Side-chain requirements of a minibinder against glutaredoxin

The chosen site on glutaredoxin, a small thiol-disulfide redox protein, posed a problem of mixed chemistry. Acidic and basic side chains lay among small nonpolar patches, threonine hydroxyls and exposed backbone, so a binder had to cover the nonpolar surface while compensating polar groups for the water they lost.

The target sequence was: MANIEIYTKATCPFCHRAKALLNSKGVSFQEIAIDGDAVKREEMIKRSGRTTVPQIFIDAQHIGGCDDLYALDARGGLDPLLR

The starting design, a helical minibinder of 94 residues, was: SNNEELEFINLVKSVFPKEAKKAIKEAKKEKDDEKKKVIFAMLLDDIFDKDPDLMIKYYKLAAKIKGEPYEVTESAVNRQIEKLVEIFINYAKQ

Backbone model:
């Protein structure tokens, strides 16, 4: 089982869309809410080099945001990582 | 470009003076550019949580400064946020 982490905010449509794709694959993931959490926001920025949510990591590999996850799936690259 | 960037800074300082003053002061003491990025990303997050309607206004300004159409795609929003952070970092270095 892959270790999937997603950094999110409660009012984030792209976060919901990314989670919907992961749910459609039937996988579990750890949601890391950064709402009002400076430590987790700094962690996300340092790990990803990005300042926005969502940010997705699979087995510590930085996948990117929602569009990156969907693009990876469209080219057949997501399912192998989820195993 | 510089005039519009100063307009953005002044708008934030006008609407959120305590938050902006604290973030700018902290960023000026910080030597690490990555830490400056964290400081201003957190400033933008805090003010947009407090006033979501203002978020749209600032995103439109960022797009204008970049010479891009305003869009709500994930990539456009990301570029807009990154530009706003960059503007603050450059301001803090002056």
């Amino acid at each position: 089982m892959a270790n999937i982490e997603i950094y999110t905010k409660a009012t984030c449509p792209f976060c919901h869309r990314a989670k919907a794709l992961l749910n459609s694959k039937g996988v579990s993931f750890q949601e890391i809410a950064i709402d009002g959490d400076a430590v987790k926001r700094e962690e996300m920025i340092k790990r990803s080099g990005r300042t926005t949510v969502p940010q997705i990591f699979i087995d510590a590999q930085h996948i990117g945001g929602c569009d990156d996850l969907y693009a990876l799936d469209a080219r057949g690259g997501l399912d192998p990582l989820l195993r | 470009s510089n005039n519009e960037e100063l307009e953005f800074i002044n708008l934030v300082k006008s609407v959120f003076p305590k938050e902006a003053k604290k973030a700018i002061k902290e960023a000026k003491k910080e030597k690490d550019d990555e830490k400056k990025k964290v400081i201003f990303a957190m400033l933008l997050d805090d003010i947009f949580d407090k006033d979501p309607d203002l978020m749209i206004k600032y995103y439109k300004l960022a797009a204008k400064i970049k010479g891009e159409p305003y869009e709500v795609t994930e990539s456009a929003v990301n570029r807009q946020i990154e530009k706003l952070v960059e503007i603050f970092i450059n301001y803090a270095k002056q």

All structures and outcomes described here were computed, and no affinity measurement supported them. Each step was compared with the parent sequence, meaning the best design up to that point. In the starting model, binder helix 3 faced target Lys9 and the target helix bearing Ala38, Arg41, Glu42 and Ile45, while binder helix 5 lay against target Phe14, Thr52 and the stretch from Gly65 to Asp67.

The first step, E74N, altered a helix 5 glutamate that rested against target Phe14, Gly65, Cys66 and Asp67 and hydrogen bonded to the backbone of the latter two, despite the nearby negative charge of Asp67. Once it was made, the binder was predicted to grip the target more loosely than the parent sequence did. No reliable bound arrangement emerged, but the shorter, neutral asparagine plausibly made a poorer partner for that backbone.

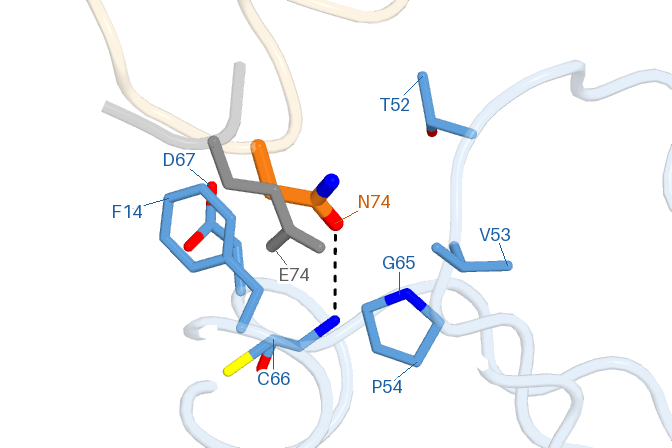
E74N is shown near target Phe14, Thr52 to Pro54 and Gly65 to Asp67, with the old side chain gray, the new one orange and target residues blue. Only one of the repeated predictions is pictured each time, with dashes for its possible hydrogen bonds; a bond that most other predictions lack is treated as absent in the text.

The replacement I81F enlarged a helix 5 residue that lay against target Thr52. With this change, predicted recognition improved greatly, and the variant became the parent sequence. Phe81 contacted both Thr51 and Thr52 of the target, suggesting that its broad ring covered this loop more fully than isoleucine could.

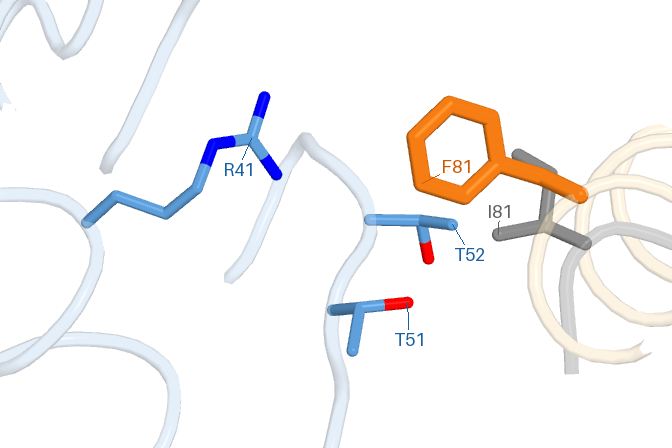
I81F is shown with target Arg41, Thr51 and Thr52.

K35D+E74Y changed binder Lys35, which formed a salt bridge from helix 3 to target Glu42, together with the backbone-binding Glu74. The binding prediction was a large loss, and the binder could not be placed with confidence. Aspartate may have repelled Glu42, and tyrosine may have fitted the glutamate's site poorly, but their effects were not separated.

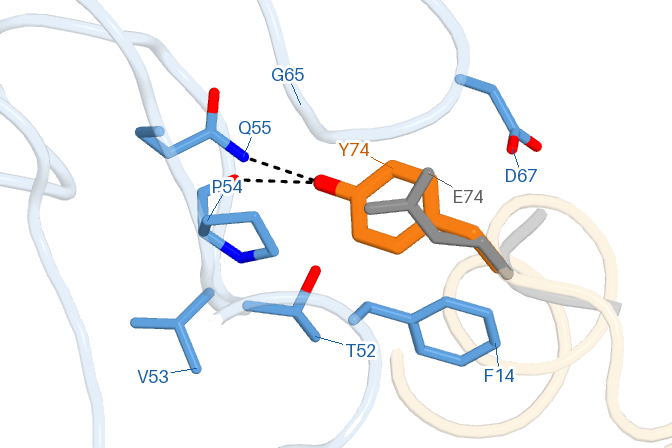
E74Y is shown amid target residues including Phe14, Pro54, Gly65 and Asp67.

V38T introduced a hydroxyl into helix 3 where valine touched target Ala38 and Glu42. The resulting binder was expected to hold the target about as tightly as the parent sequence, which was retained. Threonine kept both contacts, probably because its branched shape closely resembles that of valine.

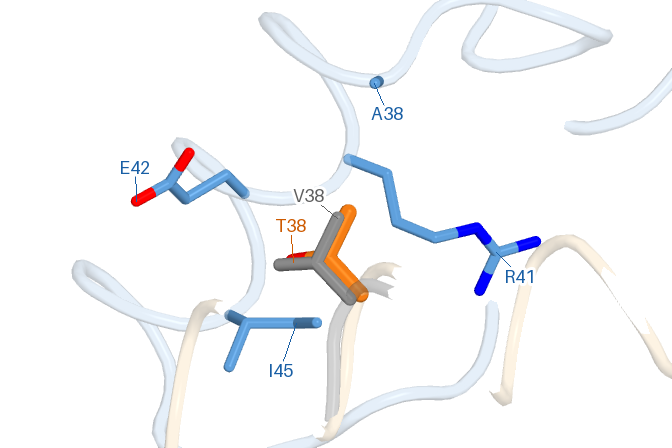
V38T is shown facing target Ala38, Arg41, Glu42 and Ile45.

E34F replaced a helix 3 glutamate that only grazed target Ile45. Modelled recognition continued essentially unaltered, and the replacement was not kept. The ring lay against target Glu42, Ile45 and Lys46, and binder Glu82 gained a hydrogen bond to target Thr51. However, binder Val38 lost contact with target Ala38, as did binder Phe81 with Thr51, so gains and losses may have cancelled.

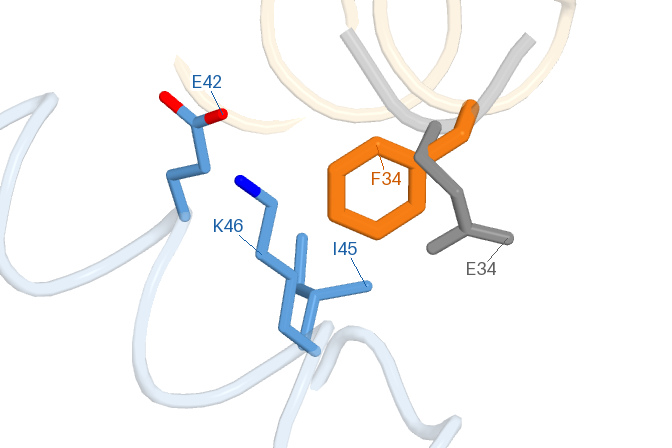
E34F is shown beside target Glu42, Ile45 and Lys46.

T73S+E74Q changed a binder loop threonine that brushed target Phe14 and neutralized Glu74, the partner of the target backbone at Cys66 and Asp67. The computed result was a large loss of binding. Ser73 made only marginal contact with Phe14 and Asp67. Gln74 hydrogen bonded to target Thr52 and the backbone of Val53, Pro54 and Cys66, but no longer to Asp67, and the salt bridges from binder Lys35 and Glu82 to target Glu42 and Arg50, respectively, disappeared. The new bonds may have been a poor exchange for the carboxylate's interactions, although a contribution from Ser73 could not be excluded.

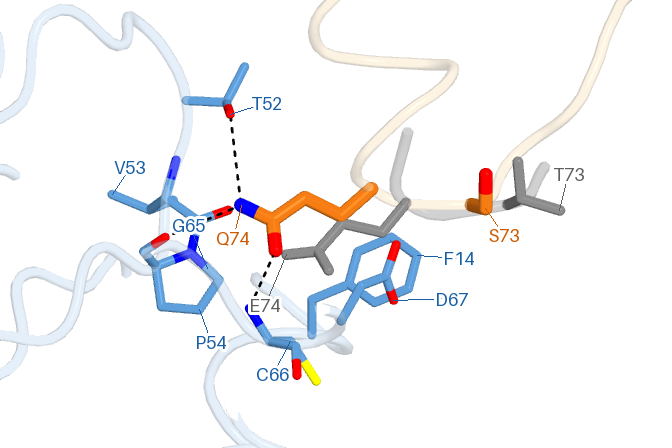
T73S+E74Q is shown with target Phe14, Thr52 to Pro54 and Gly65 to Asp67.

D45P removed the helix 3 aspartate that formed salt bridges with target Lys9 and Arg41. Once proline was in place, the predicted grip was far looser than that of the parent sequence, and no dependable complex was obtained. Proline lacks both a charge and a backbone amide hydrogen, so it probably sacrificed the ion pairs and disturbed the helix as well.

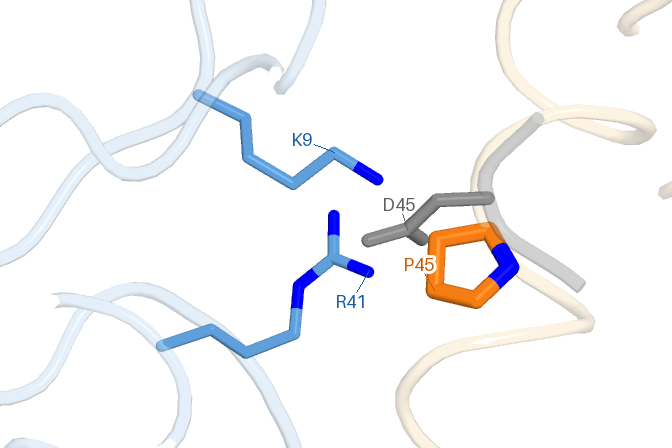
D45P is shown with target Lys9 and Arg41.

A41S added a hydroxyl to binder Ala41, which sat on helix 3 against target Arg41. Recognition was predicted to improve, and the replacement entered the parent sequence. Ser41 formed a hydrogen bond to that arginine, apparently supplying a polar partner with little added bulk.

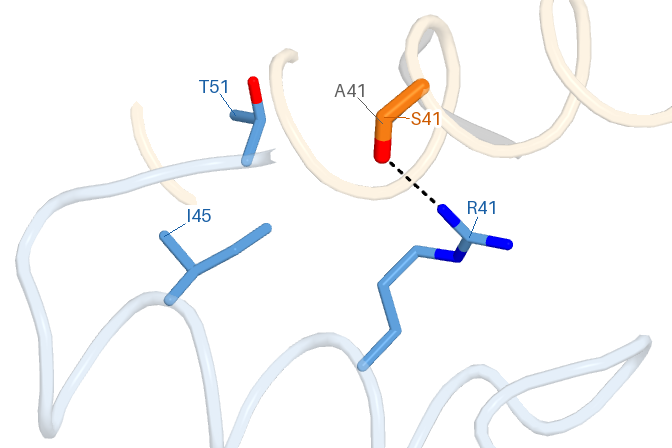
A41S is shown near target Arg41, Ile45 and Thr51.

S41H+M42Q exchanged this serine along with binder Met42, which lay across target Gly36, Ala38 and Arg41. The prediction was a large loss of binding, with no trustworthy placement of the binder. Histidine may have crowded the arginine, and glutamine may have been too polar for the methionine's patch, but neither could be blamed alone.

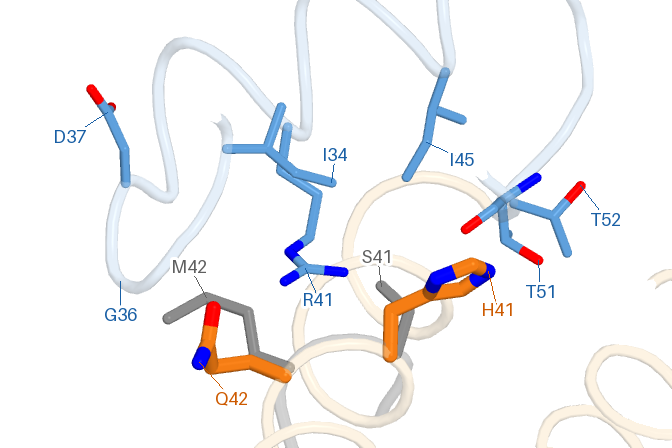
S41H+M42Q is laid onto the earlier design's pose, near target residues including Gly36, Arg41 and Ile45.

E74D preserved the charge but shortened the binder side chain that reached target Phe14 and Gly65 to Asp67. This binder was modelled as holding the target less tightly than the parent sequence. Aspartate kept the backbone hydrogen bonds but lost contact with Gly65, while the backbone of binder Ser75 gained a bond to Asp67. Charge alone thus seemed insufficient, and the reach of glutamate probably mattered too.

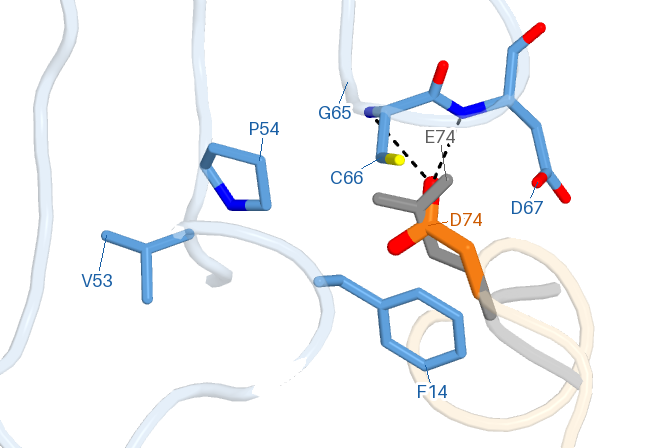
E74D is shown with target Phe14, Val53, Pro54 and Gly65 to Asp67.

M42D placed an acid where the binder's methionine covered target Gly36, Ala38 and Arg41. Predicted recognition deteriorated. Asp42 formed a salt bridge with Arg41 but left the other two residues, and binder Val38 traded its contact with Ala38 for one with Arg41. The ion pair apparently did not repay the lost nonpolar packing.

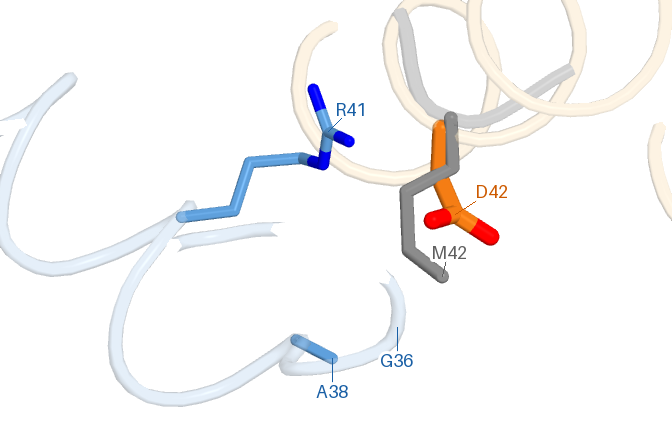
M42D is shown against target Gly36, Ala38 and Arg41.

N78S shortened a helix 5 asparagine that touched and hydrogen bonded to target Thr52. The calculation indicated no appreciable change in binding, and the parent sequence stood. Serine preserved both interactions, which probably explained the tolerance.

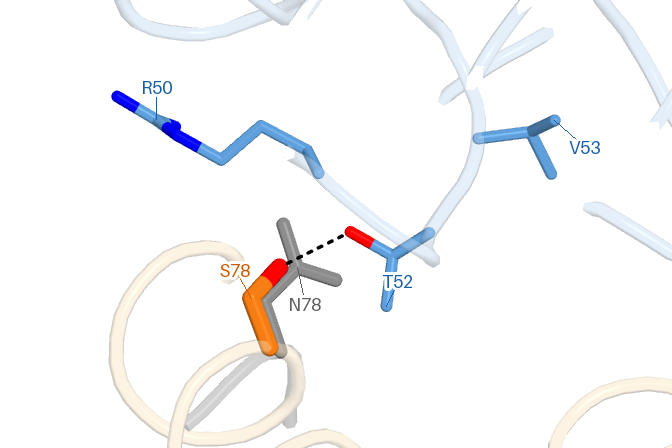
N78S is shown beside target Arg50, Thr52 and Val53.

K35H+D45E altered two salt-bridging binder residues, Lys35, paired with target Glu42, and Asp45, paired with target Lys9 and Arg41. With both replacements made, the expected grip was looser than that of the parent sequence. Glu45 retained its salt bridges, but His35 scarcely reached Glu42, and binder Ser41 lost its hydrogen bond to Arg41. Either the missing lysine charge or a disturbance of the arginine by the longer acid could have been responsible.

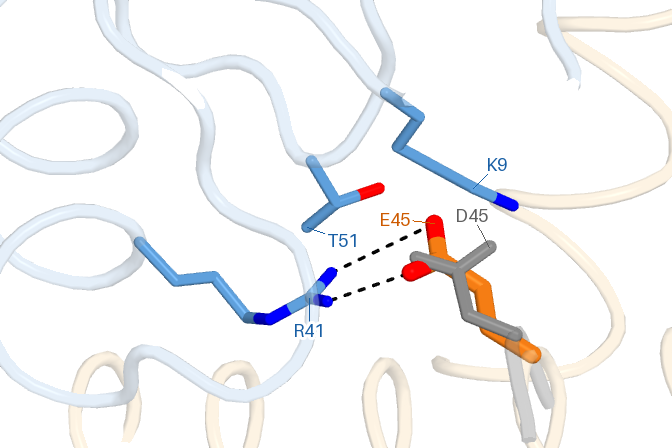
D45E is shown with target Lys9, Arg41 and Thr51.

M42I substituted a branched nonpolar side chain for the binder methionine spanning target Gly36, Ala38 and Arg41. Recognition declined in the model. Isoleucine still met Ala38 and Arg41 but, like aspartate, missed Gly36, suggesting that the position rewarded length and flexibility as well as hydrophobicity.

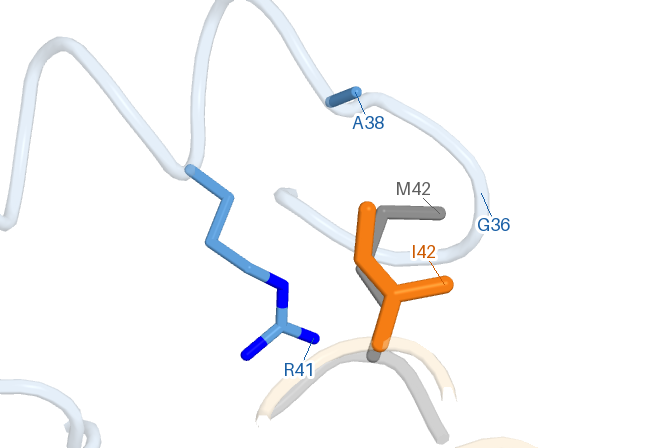
M42I is shown near target Gly36, Ala38 and Arg41.

S41Q+E74D lengthened the binder residue bonded to target Arg41 and shortened the one bonded to the target backbone at Cys66 and Asp67. The predicted outcome was a large loss of binding, and the bound geometry was uncertain. Because E74D alone had cost less in the same parent sequence, glutamine probably added a penalty, perhaps by being too large for the serine's place.

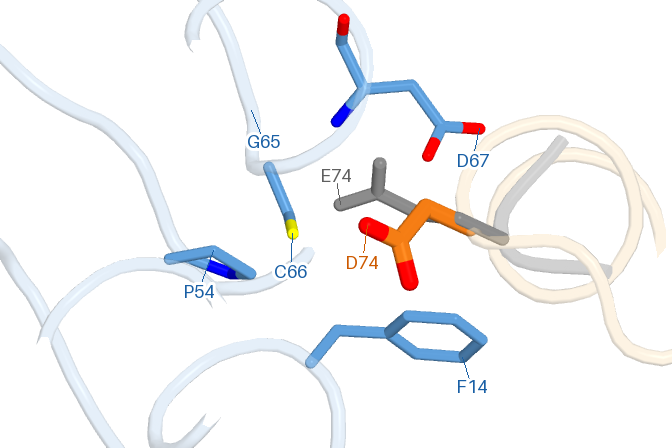
E74D is shown with the variant laid onto the earlier design's pose, near target Phe14, Pro54 and Gly65 to Asp67.

E34I+Y58L changed binder Glu34, which now rested against target Lys46, and Tyr58 on binder helix 4, which had no persistent target contact. Once both were made, the binder was predicted to grip more tightly, and the pair was carried forward. Ile34 contacted target Ile45 and Lys46, while Leu58 still made no steady contact. Added nonpolar packing was a plausible cause, but phenylalanine at position 34 had brought no benefit, and an indirect effect of Leu58 remained possible.

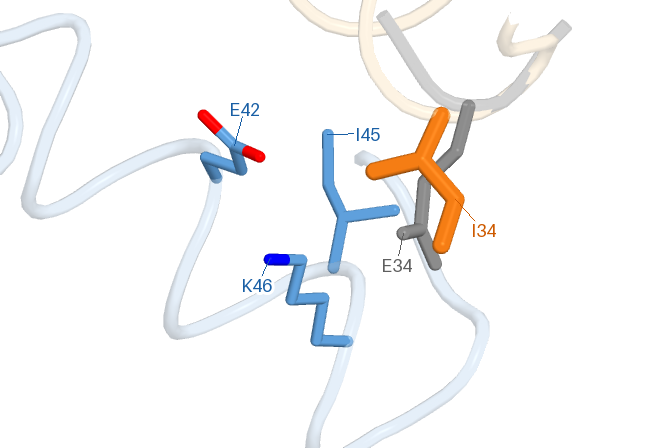
E34I is shown with target Glu42, Ile45 and Lys46.

N78L+E82S replaced two helix 5 residues, Asn78, hydrogen bonded to target Thr52, and Glu82, paired with target Arg50. Predicted recognition remained about the same, and the pair was not adopted. Leu78 lay against Arg50 and Thr52, Ser82 hydrogen bonded to target Thr51, and binder Glu74 picked up contact with target Gly65. These interactions may have offset the polar ones surrendered.

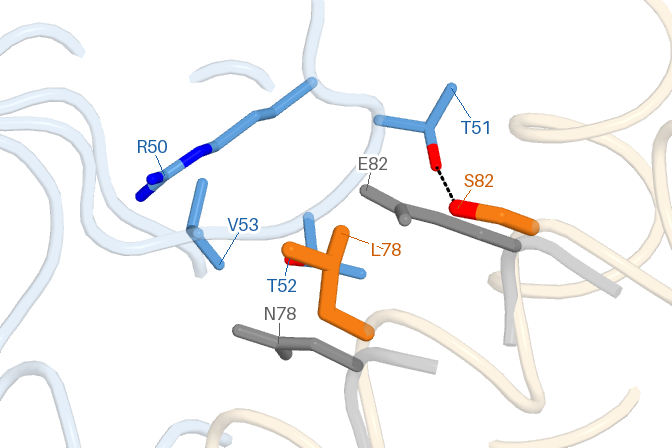
N78L+E82S is shown along target Arg50, Thr51, Thr52 and Val53.

The best design overall carried E34I+A41S+Y58L+I81F. It was predicted to bind far better than the starting design, and its interface was modelled with confidence.

Its sequence was: SNNEELEFINLVKSVFPKEAKKAIKEAKKEKDDIKKKVIFSMLLDDIFDKDPDLMIKLYKLAAKIKGEPYEVTESAVNRQFEKLVEIFINYAKQ

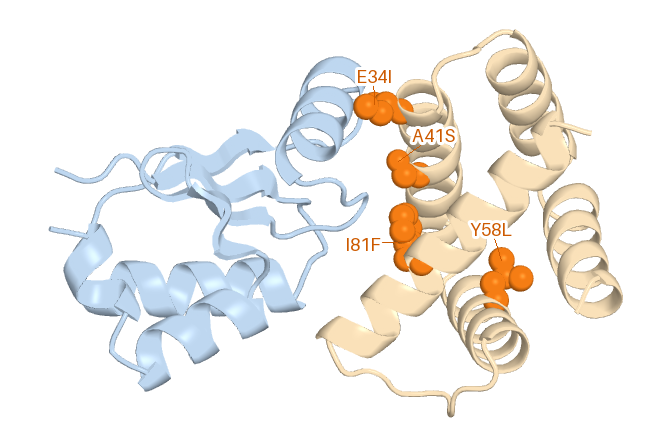
The whole final complex is shown with the target pale blue, the binder pale orange and the side chains that differ from the start as orange spheres.

Taken together, the predictions favored an interface carried by two binder helices. On helix 5, they favored an aromatic ring at position 81 over target Thr51 and Thr52, and glutamate at position 74 against the target backbone at Cys66 and Asp67, despite the neighboring like charge. On helix 3, they favored a small hydrogen-bonding serine at position 41 beside target Arg41, a long, flexible methionine at position 42 reaching target Gly36, and aspartate at position 45 paired with target Lys9 and Arg41. Support for binder Lys35 opposite target Glu42, and for Ile34 with Leu58, came only from combined replacements. Binder positions 38, 78 and 82 tolerated the alternatives tried.

The predictions argued against shortening or neutralizing binder Glu74, placing proline at position 45, and putting a short acid or a branched side chain at position 42. Less directly, they also disfavored bulk at position 41. A new hydrogen bond or salt bridge did not by itself improve predicted binding when established contacts were lost in exchange.